Scientist: The target is the bacterial GlcG protein: MKSIALKTALSIAEAGLSHAEKSGFKPMAVVVVDDGGRLVAFMRGDGASPGRFELALAKANGCVMLGVGGRALAALNASNPGVVTAAGNAFGGKLFPAPGGVLLRDGQGAIIGAVGVSGDTPDNDEAAAIAGIRAAGIDFQP

The starting minibinder is: MTIAEELRAAVSSDPPRFRRLHRRLLSPEASQYTEAELNAAFELLIEYRRDPPEGVDRSVLRPR

Predicted structure:
């Protein structure tokens, strides 16, 4: 499988938002992109603040473009911010180096897309993303 | 040669070298490069993902 299917992406986004509601997290946006960083699905929880789409998309796109999860991107940004800045400029600003971006991998380890979540703390964003991905039975890398 | 020039030279003829240079960009060793060099390198990587050079396996262009 070369990229995430629409039906699976919608399932991930819906389950992620459901987890966030059940957990009492702030309203969130969930974005799923394909293996090229192209938008496949977007869901915005009621009351999510402005800009959550842009942040969620930037988290997801940055993960796919660099081949690492958002937690690893945050570590890279702390150790070498120049690389993250240059990458972000090249990606048209679609990079946000924080937990809440999670890579999607197939059963053979190939990147098939990413999920980006924004709305609460980065740890809670990541938890919502992982919950949605686990509900869909997809391998992932935070 | 800049890192972007090295990436361009390796993408078709030396895939293992291309992958190694790409990994270097995501490592502490990238501190050796100027902002201009890093900008050029990431712009080239994006160009290649959008329009892969003829005959280049997509797995070469993807980070690991």
């Amino acid at each position: 499988m070369k990229s995430i299917a629409l039906k699976t992406a919608l399932s991930i986004a819906e389950a992620g938002l459901s987890h966030a509601e059940k957990s009492g997290f702030k309203p969130m946006a969930v974005v799923v992109v394909d293996d090229g960083g192209r938008l496949v699905a977007f869901m915005r929880g009621d009351g999510a603040s402005p800009g959550r789409f842009e942040l969620a998309l930037a988290k997801a796109n940055g993960c796919v473009m660099l081949g690492v999860g958002g937690r690893a991107l945050a570590a890279l940004n702390a150790s070498n911010p120049g690389v993250v800045t240059a990458a972000g400029n090249a990606f048209g600003g679609k990079l946000f180096p924080a937990p809440g971006g999670v890579l999607l991998r197939d059963g053979q380890g190939a990147i098939i897309g990413a999920v980006g979540v924004s709305g609460d703390t980065p740890d809670n964003d990541e938890a919502a993303a992982i919950a949605g991905i686990r509900a869909a039975g997809i391998d992932f890398q935070p | 040669m800049t890192i972007a020039e090295e990436l361009r030279a390796a993408v078709s003829s030396d895939p293992p070298r291309f992958r190694r240079l790409h990994r270097r960009l995501l490592s502490p060793e990238a501190s050796q490069y100027t902002e201009a060099e890093l900008n050029a390198a990431f712009e080239l990587l994006i160009e290649y993902r959008r329009d892969p050079p003829e005959g280049v396996d997509r797995s070469v262009l993807r980070p690991r």

All structures and binding outcomes here are computed predictions, not measurements.

In the first trial, the binder's L38, on helix 4, rests against the target's V83. What happens to binding with L38→E?

Colleague: It probably deteriorates, so the starting design remains the incumbent. The variant cannot be placed reliably on the target. A charged carboxylate is likely a poor partner for the nonpolar valine that leucine covers.

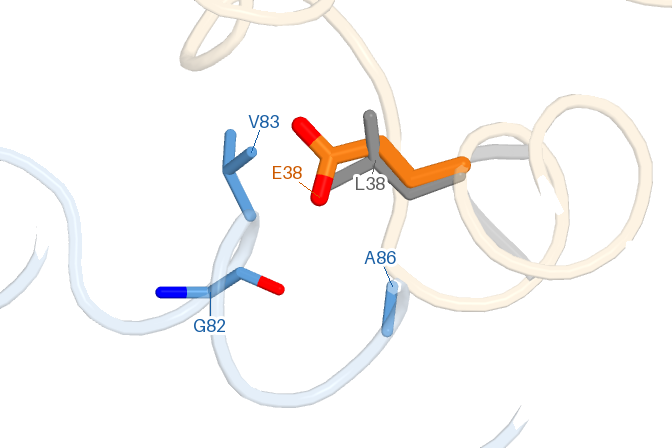
L38→E laid onto the earlier design's pose, with the old side chain gray, the new one orange and target residues G82, V83 and A86 blue. In every panel, a dashed line is a polar contact in that particular model; the discussion ignores those that don't recur across predictions.

Scientist: The binder's loop residue R62 only grazes the target's D35 and I111. With R62→D, would binding get stronger?

Colleague: Yes, it is predicted to get far stronger, and this becomes the incumbent. D62 forms a salt bridge with the target's R105 and sits against I111, probably replacing repulsion with attraction. Binder residues L38, F42 and E43 also gain contacts, although R49 loses a hydrogen bond to the target's M65 backbone.

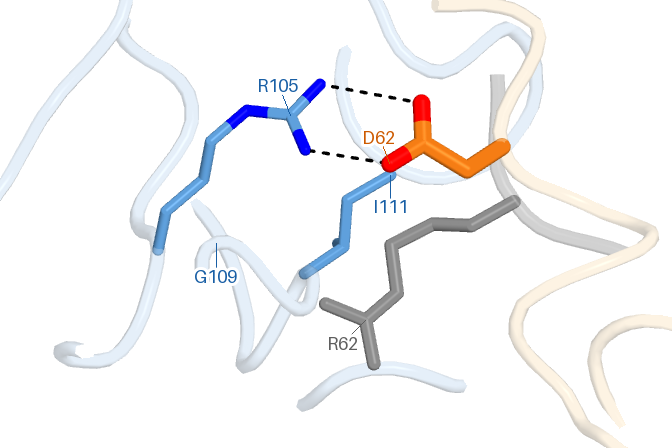
R62→D, with the old binder laid onto the new pose, beside target residues R105, G109 and I111.

Scientist: On binder helix 4, E35 brushes the target's A86 and N89. How would you describe the impact of E35→A?

Colleague: Negligible, most likely, so the incumbent stays. Alanine still skims the target's A86, and the binder's R64 gains a hydrogen bond to the target's G109 backbone. The glutamate seems to contribute little.

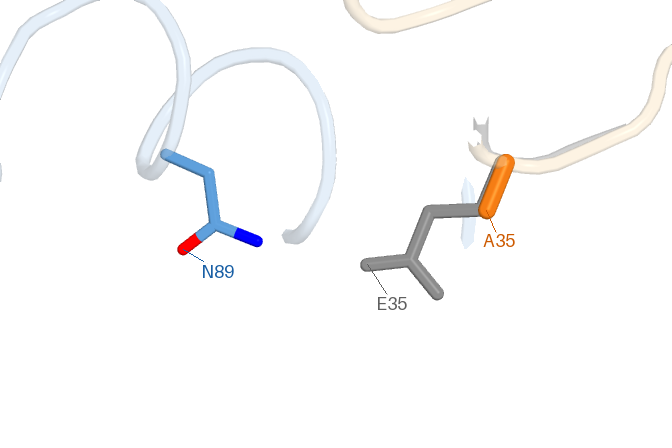
E35→A near the target's N89.

Scientist: The binder's D62 pairs with the target's R105 and touches I111. Does D62→E make the binder stickier?

Colleague: No, far less sticky in the prediction, and no dependable bound arrangement emerges. The charge is unchanged, so the extra methylene may put the carboxylate in an unsuitable place.

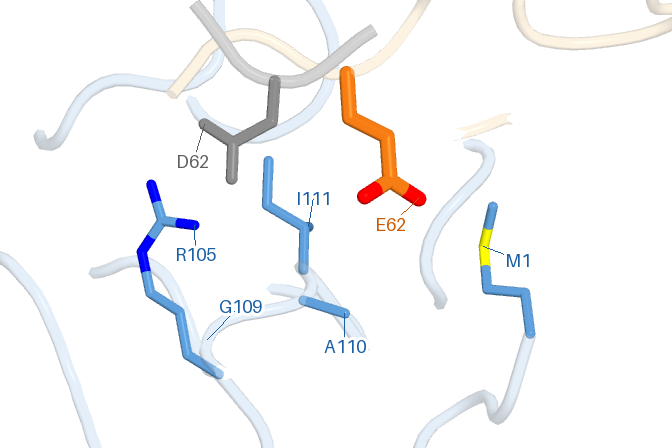
D62→E with target residues including R105, G109 and I111.

Scientist: L25, on binder helix 2, has only slight contact with the target's V83. Quick check on L25→H: gain, loss, or wash?

Colleague: A large predicted loss. Histidine keeps that slight contact, while the binder's R58 loses its hydrogen bond to the target's D35 backbone. The contacts hardly explain so large a drop; perhaps leucine supports the binder's own fold.

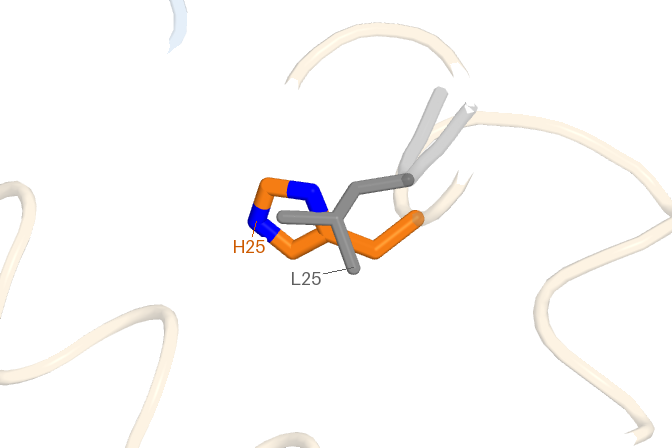
L25→H, with no target residue close enough to be drawn.

Scientist: Its neighbor L26 lies at the fringe of the target's L66, V68 and L76. What happens when the binder carries L26→F?

Colleague: Binding probably deteriorates. The ring does settle against the target's L66 and L76, but the binder's R49, R58 and D62 lose contacts with target residues G36, D35 and I111, respectively. Accommodating the bulk may shift the rest of the interface.

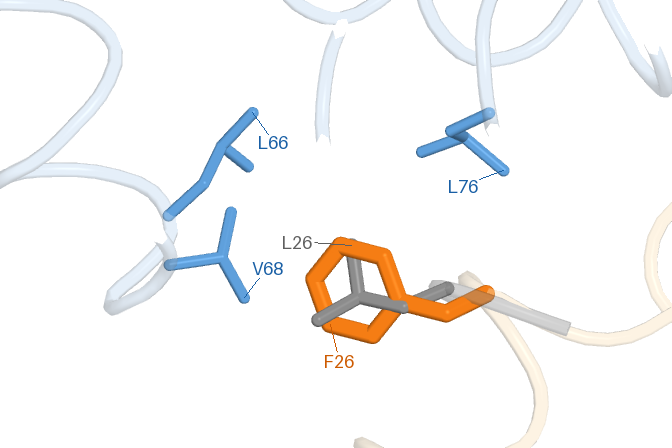
L26→F beside target residues L66, V68 and L76.

Scientist: In the incumbent, L38 covers the target's V83 and A86. Would L38→T strengthen binding?

Colleague: No, it is expected to weaken greatly. Threonine touches the same residues, so the list of partners doesn't explain it. Being shorter and more polar, it may cover this hydrophobic patch less well, consistent with glutamate's poor showing here.

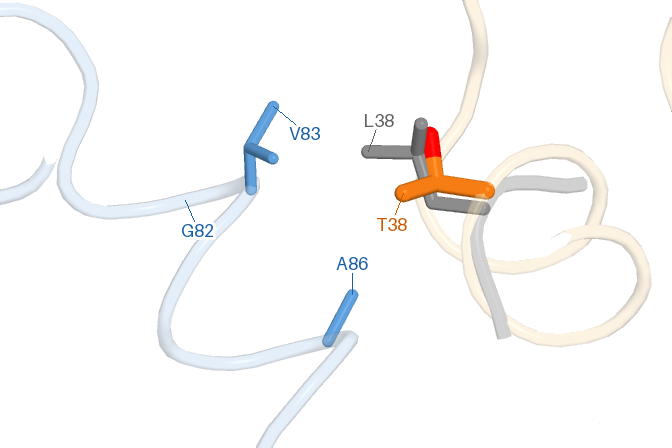
L38→T facing target residues G82, V83 and A86.

Scientist: F42, on binder helix 4, nestles among the target's L66, V83, A86 and A87. What is the impact of F42→L?

Colleague: Negligible, most likely, and F42 is retained. Leucine keeps the target's A86 and A87 but gives up L66 and V83. A sizeable aliphatic side chain can apparently stand in for the ring.

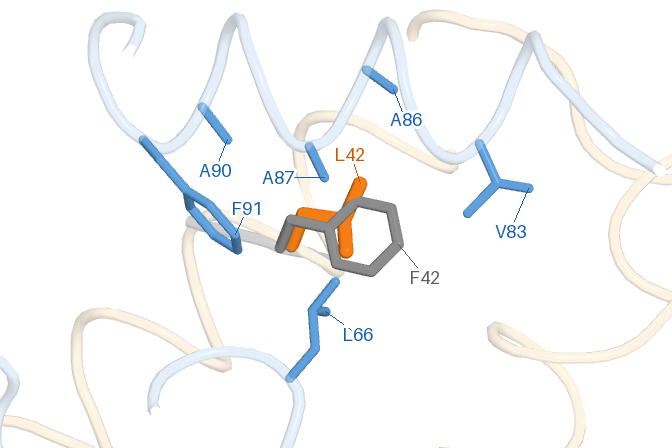
F42→L among target residues including L66, V83, A86 and A87.

Scientist: Back to the binder's D62, with its salt bridge to the target's R105. Does D62→A make the binder stickier?

Colleague: No, it is modelled as far less sticky, and its placement becomes uncertain. Alanine cannot pair with arginine, which suggests that simply removing the original positive charge is not enough.

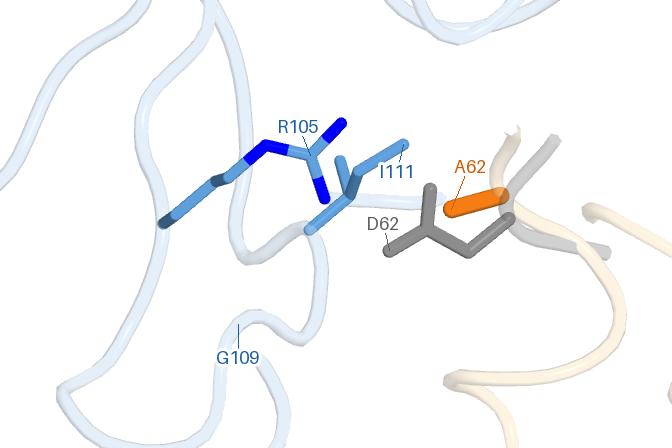
D62→A near target residues R105, G109 and I111.

Scientist: R50, on binder helix 4, sits near another positive charge, the target's K94. Is R50→I a gain, a loss, or a wash?

Colleague: A predicted loss. Isoleucine finds no consistent partner, and the binder's R49 and R58 each lose a contact with the target's D35. Any relief from repulsion seems outweighed by loosening nearby.

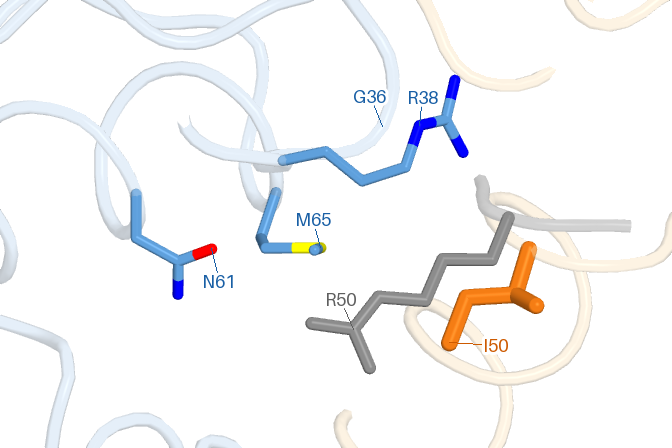
R50→I with target residues G36, R38, N61 and M65.

Scientist: The binder's F42 spans the target's L66, V83, A86 and A87. What happens to binding with F42→V?

Colleague: It probably deteriorates sharply. Valine contacts the target's A87, A90 and F91, while the binder's L38, I46 and R49 each lose a contact. Unlike leucine, valine is short and branches next to the backbone, so it may seat the helix differently.

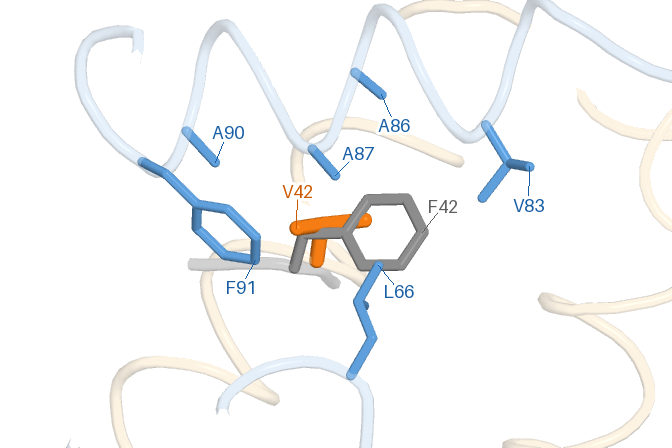
F42→V among target residues including A87, A90 and F91.

Scientist: D62 links the binder's loop to the target's R105 and I111. If the binder carried D62→P, would it bind more strongly?

Colleague: No, predicted binding is far weaker, with no clear docking position. Proline removes the charge, as alanine does, and may also constrain the loop unfavorably.

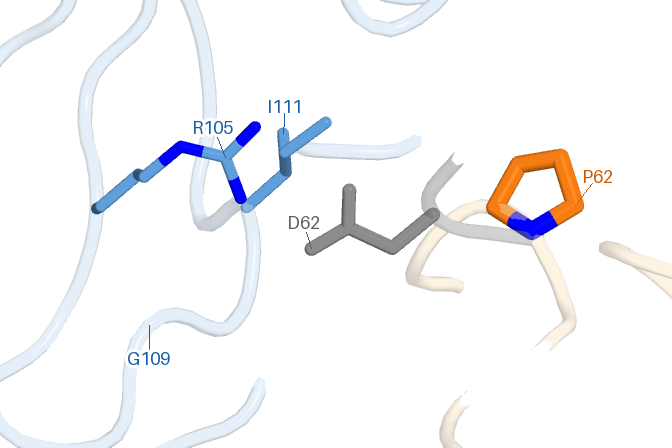
D62→P beside target residues R105, G109 and I111.

Scientist: E43, on binder helix 4, leans on the target's A90. How would you describe the impact of E43→R?

Colleague: Positive, most likely, and R43 joins D62 in the new incumbent. Arginine still touches A90, and the binder's R64 gains a hydrogen bond to the target's G109 backbone. That bond also appears with E35→A without benefit, so the contacts leave this improvement unexplained.

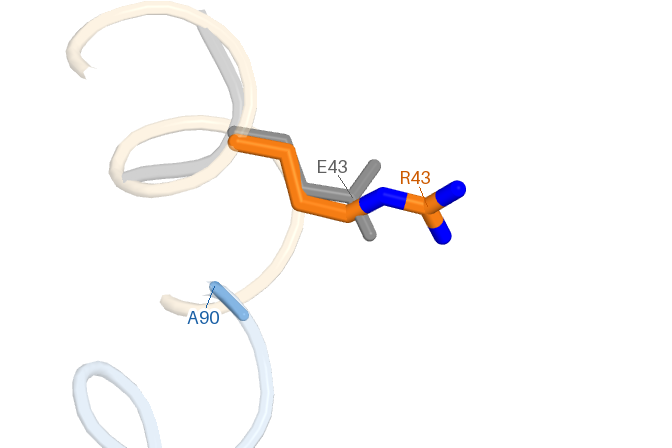
E43→R next to the target's A90.

Scientist: On the same binder helix, N39 just reaches the target's A86, N89 and A90. Does N39→E make the binder stickier?

Colleague: No, about equally sticky by prediction, so the mutation is not kept. Glutamate lies more closely against the target's N89 and A90, but neither offers a positive charge, which may be why it adds little.

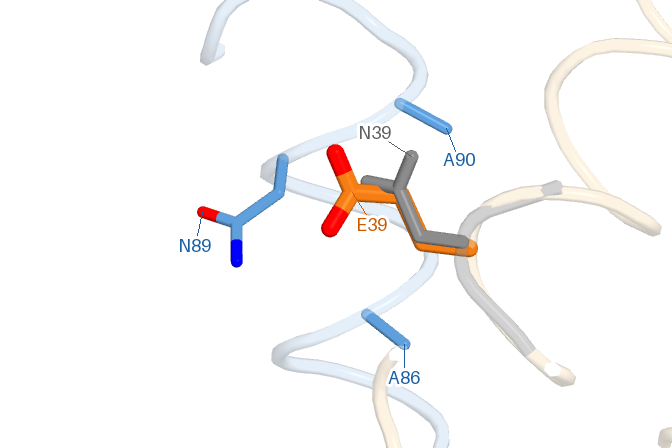
N39→E facing target residues A86, N89 and A90.

Scientist: In this incumbent, L26 rests on the target's L66. Quick check on L26→K: gain, loss, or wash?

Colleague: A large computed loss. Lysine hydrogen-bonds to the target's L66 backbone, but the binder's H22 loses its own bond there. Despite some new contacts along helix 4, the binder's R58 also loses contacts with the target's M1 and D35 backbone. Taken with phenylalanine, this suggests the site suits a nonpolar side chain of moderate size.

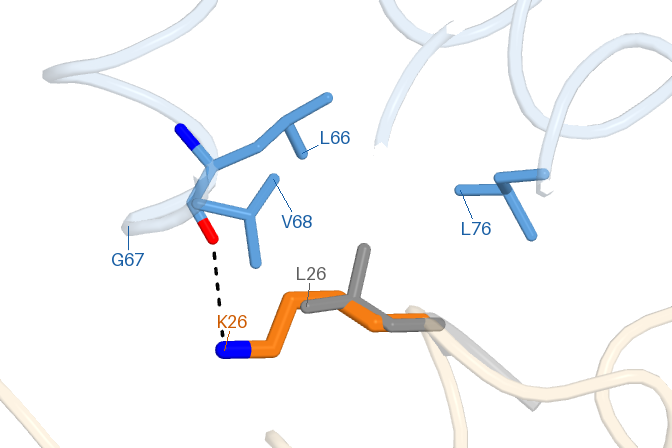
L26→K near target residues L66, G67, V68 and L76.

Scientist: I46, on binder helix 4, presses against the target's M65 and F91. What happens to binding with I46→A?

Colleague: It probably improves greatly, making this the incumbent. Alanine keeps only the target's F91, but the binder's R49 gains a hydrogen bond to the target's D35 backbone and a contact with V64. The binder's R58 also settles against D35. The smaller side chain may let the helix sit closer, so that its neighbors engage better.

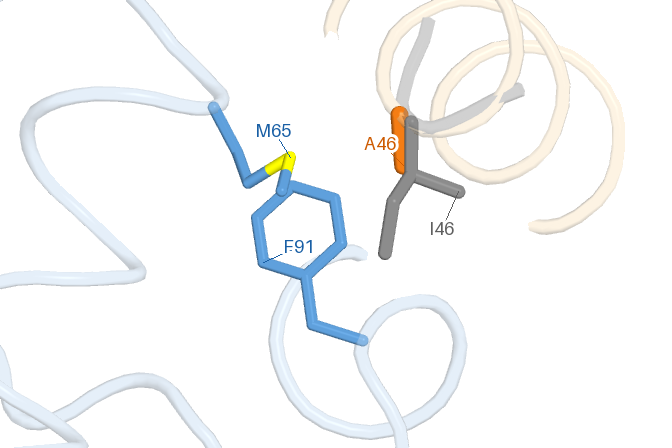
I46→A beside target residues M65 and F91.

Scientist: Which design ranks best overall?

Colleague: The one carrying E43→R + I46→A + R62→D, which is predicted to bind far better than the start, with a confidently modelled interface. Its sequence is: MTIAEELRAAVSSDPPRFRRLHRRLLSPEASQYTEAELNAAFRLLAEYRRDPPEGVDRSVLDPR

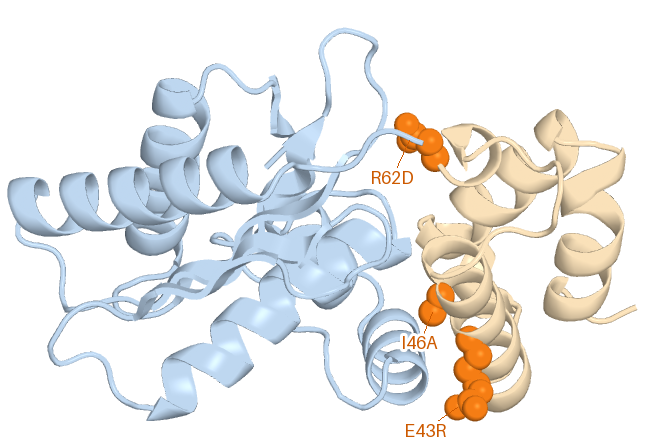
The whole final complex, with the target pale blue, the binder pale orange and the changed side chains R43, A46 and D62 as orange spheres.

Scientist: So what does this target want from a binder?

Colleague: The predictions favor a well-fitted hydrophobic face against the target's L66, V83, A86, A87 and F91. On the binder, that means leucine at 26 and 38, phenylalanine or leucine at 42, and a small alanine at 46.

They also favor polar anchors around that face. Binder position 62 prefers aspartate to every alternative tried, pairing with the target's R105. In the best design, the binder's R49 and R58 engage the target's D35, and its H22 bonds to the target's L66 backbone, though no mutation tests those three. Binder residues L25, R43 and R50 are favored for less obvious reasons, while positions 35 and 39 tolerate the changes tried.

The predictions argue against charge or polarity at binder position 38, lysine or a bulky ring at 26, valine at 42, and any of the tested replacements for D62, even glutamate. A new local contact is worth judging by what it costs across the rest of the interface.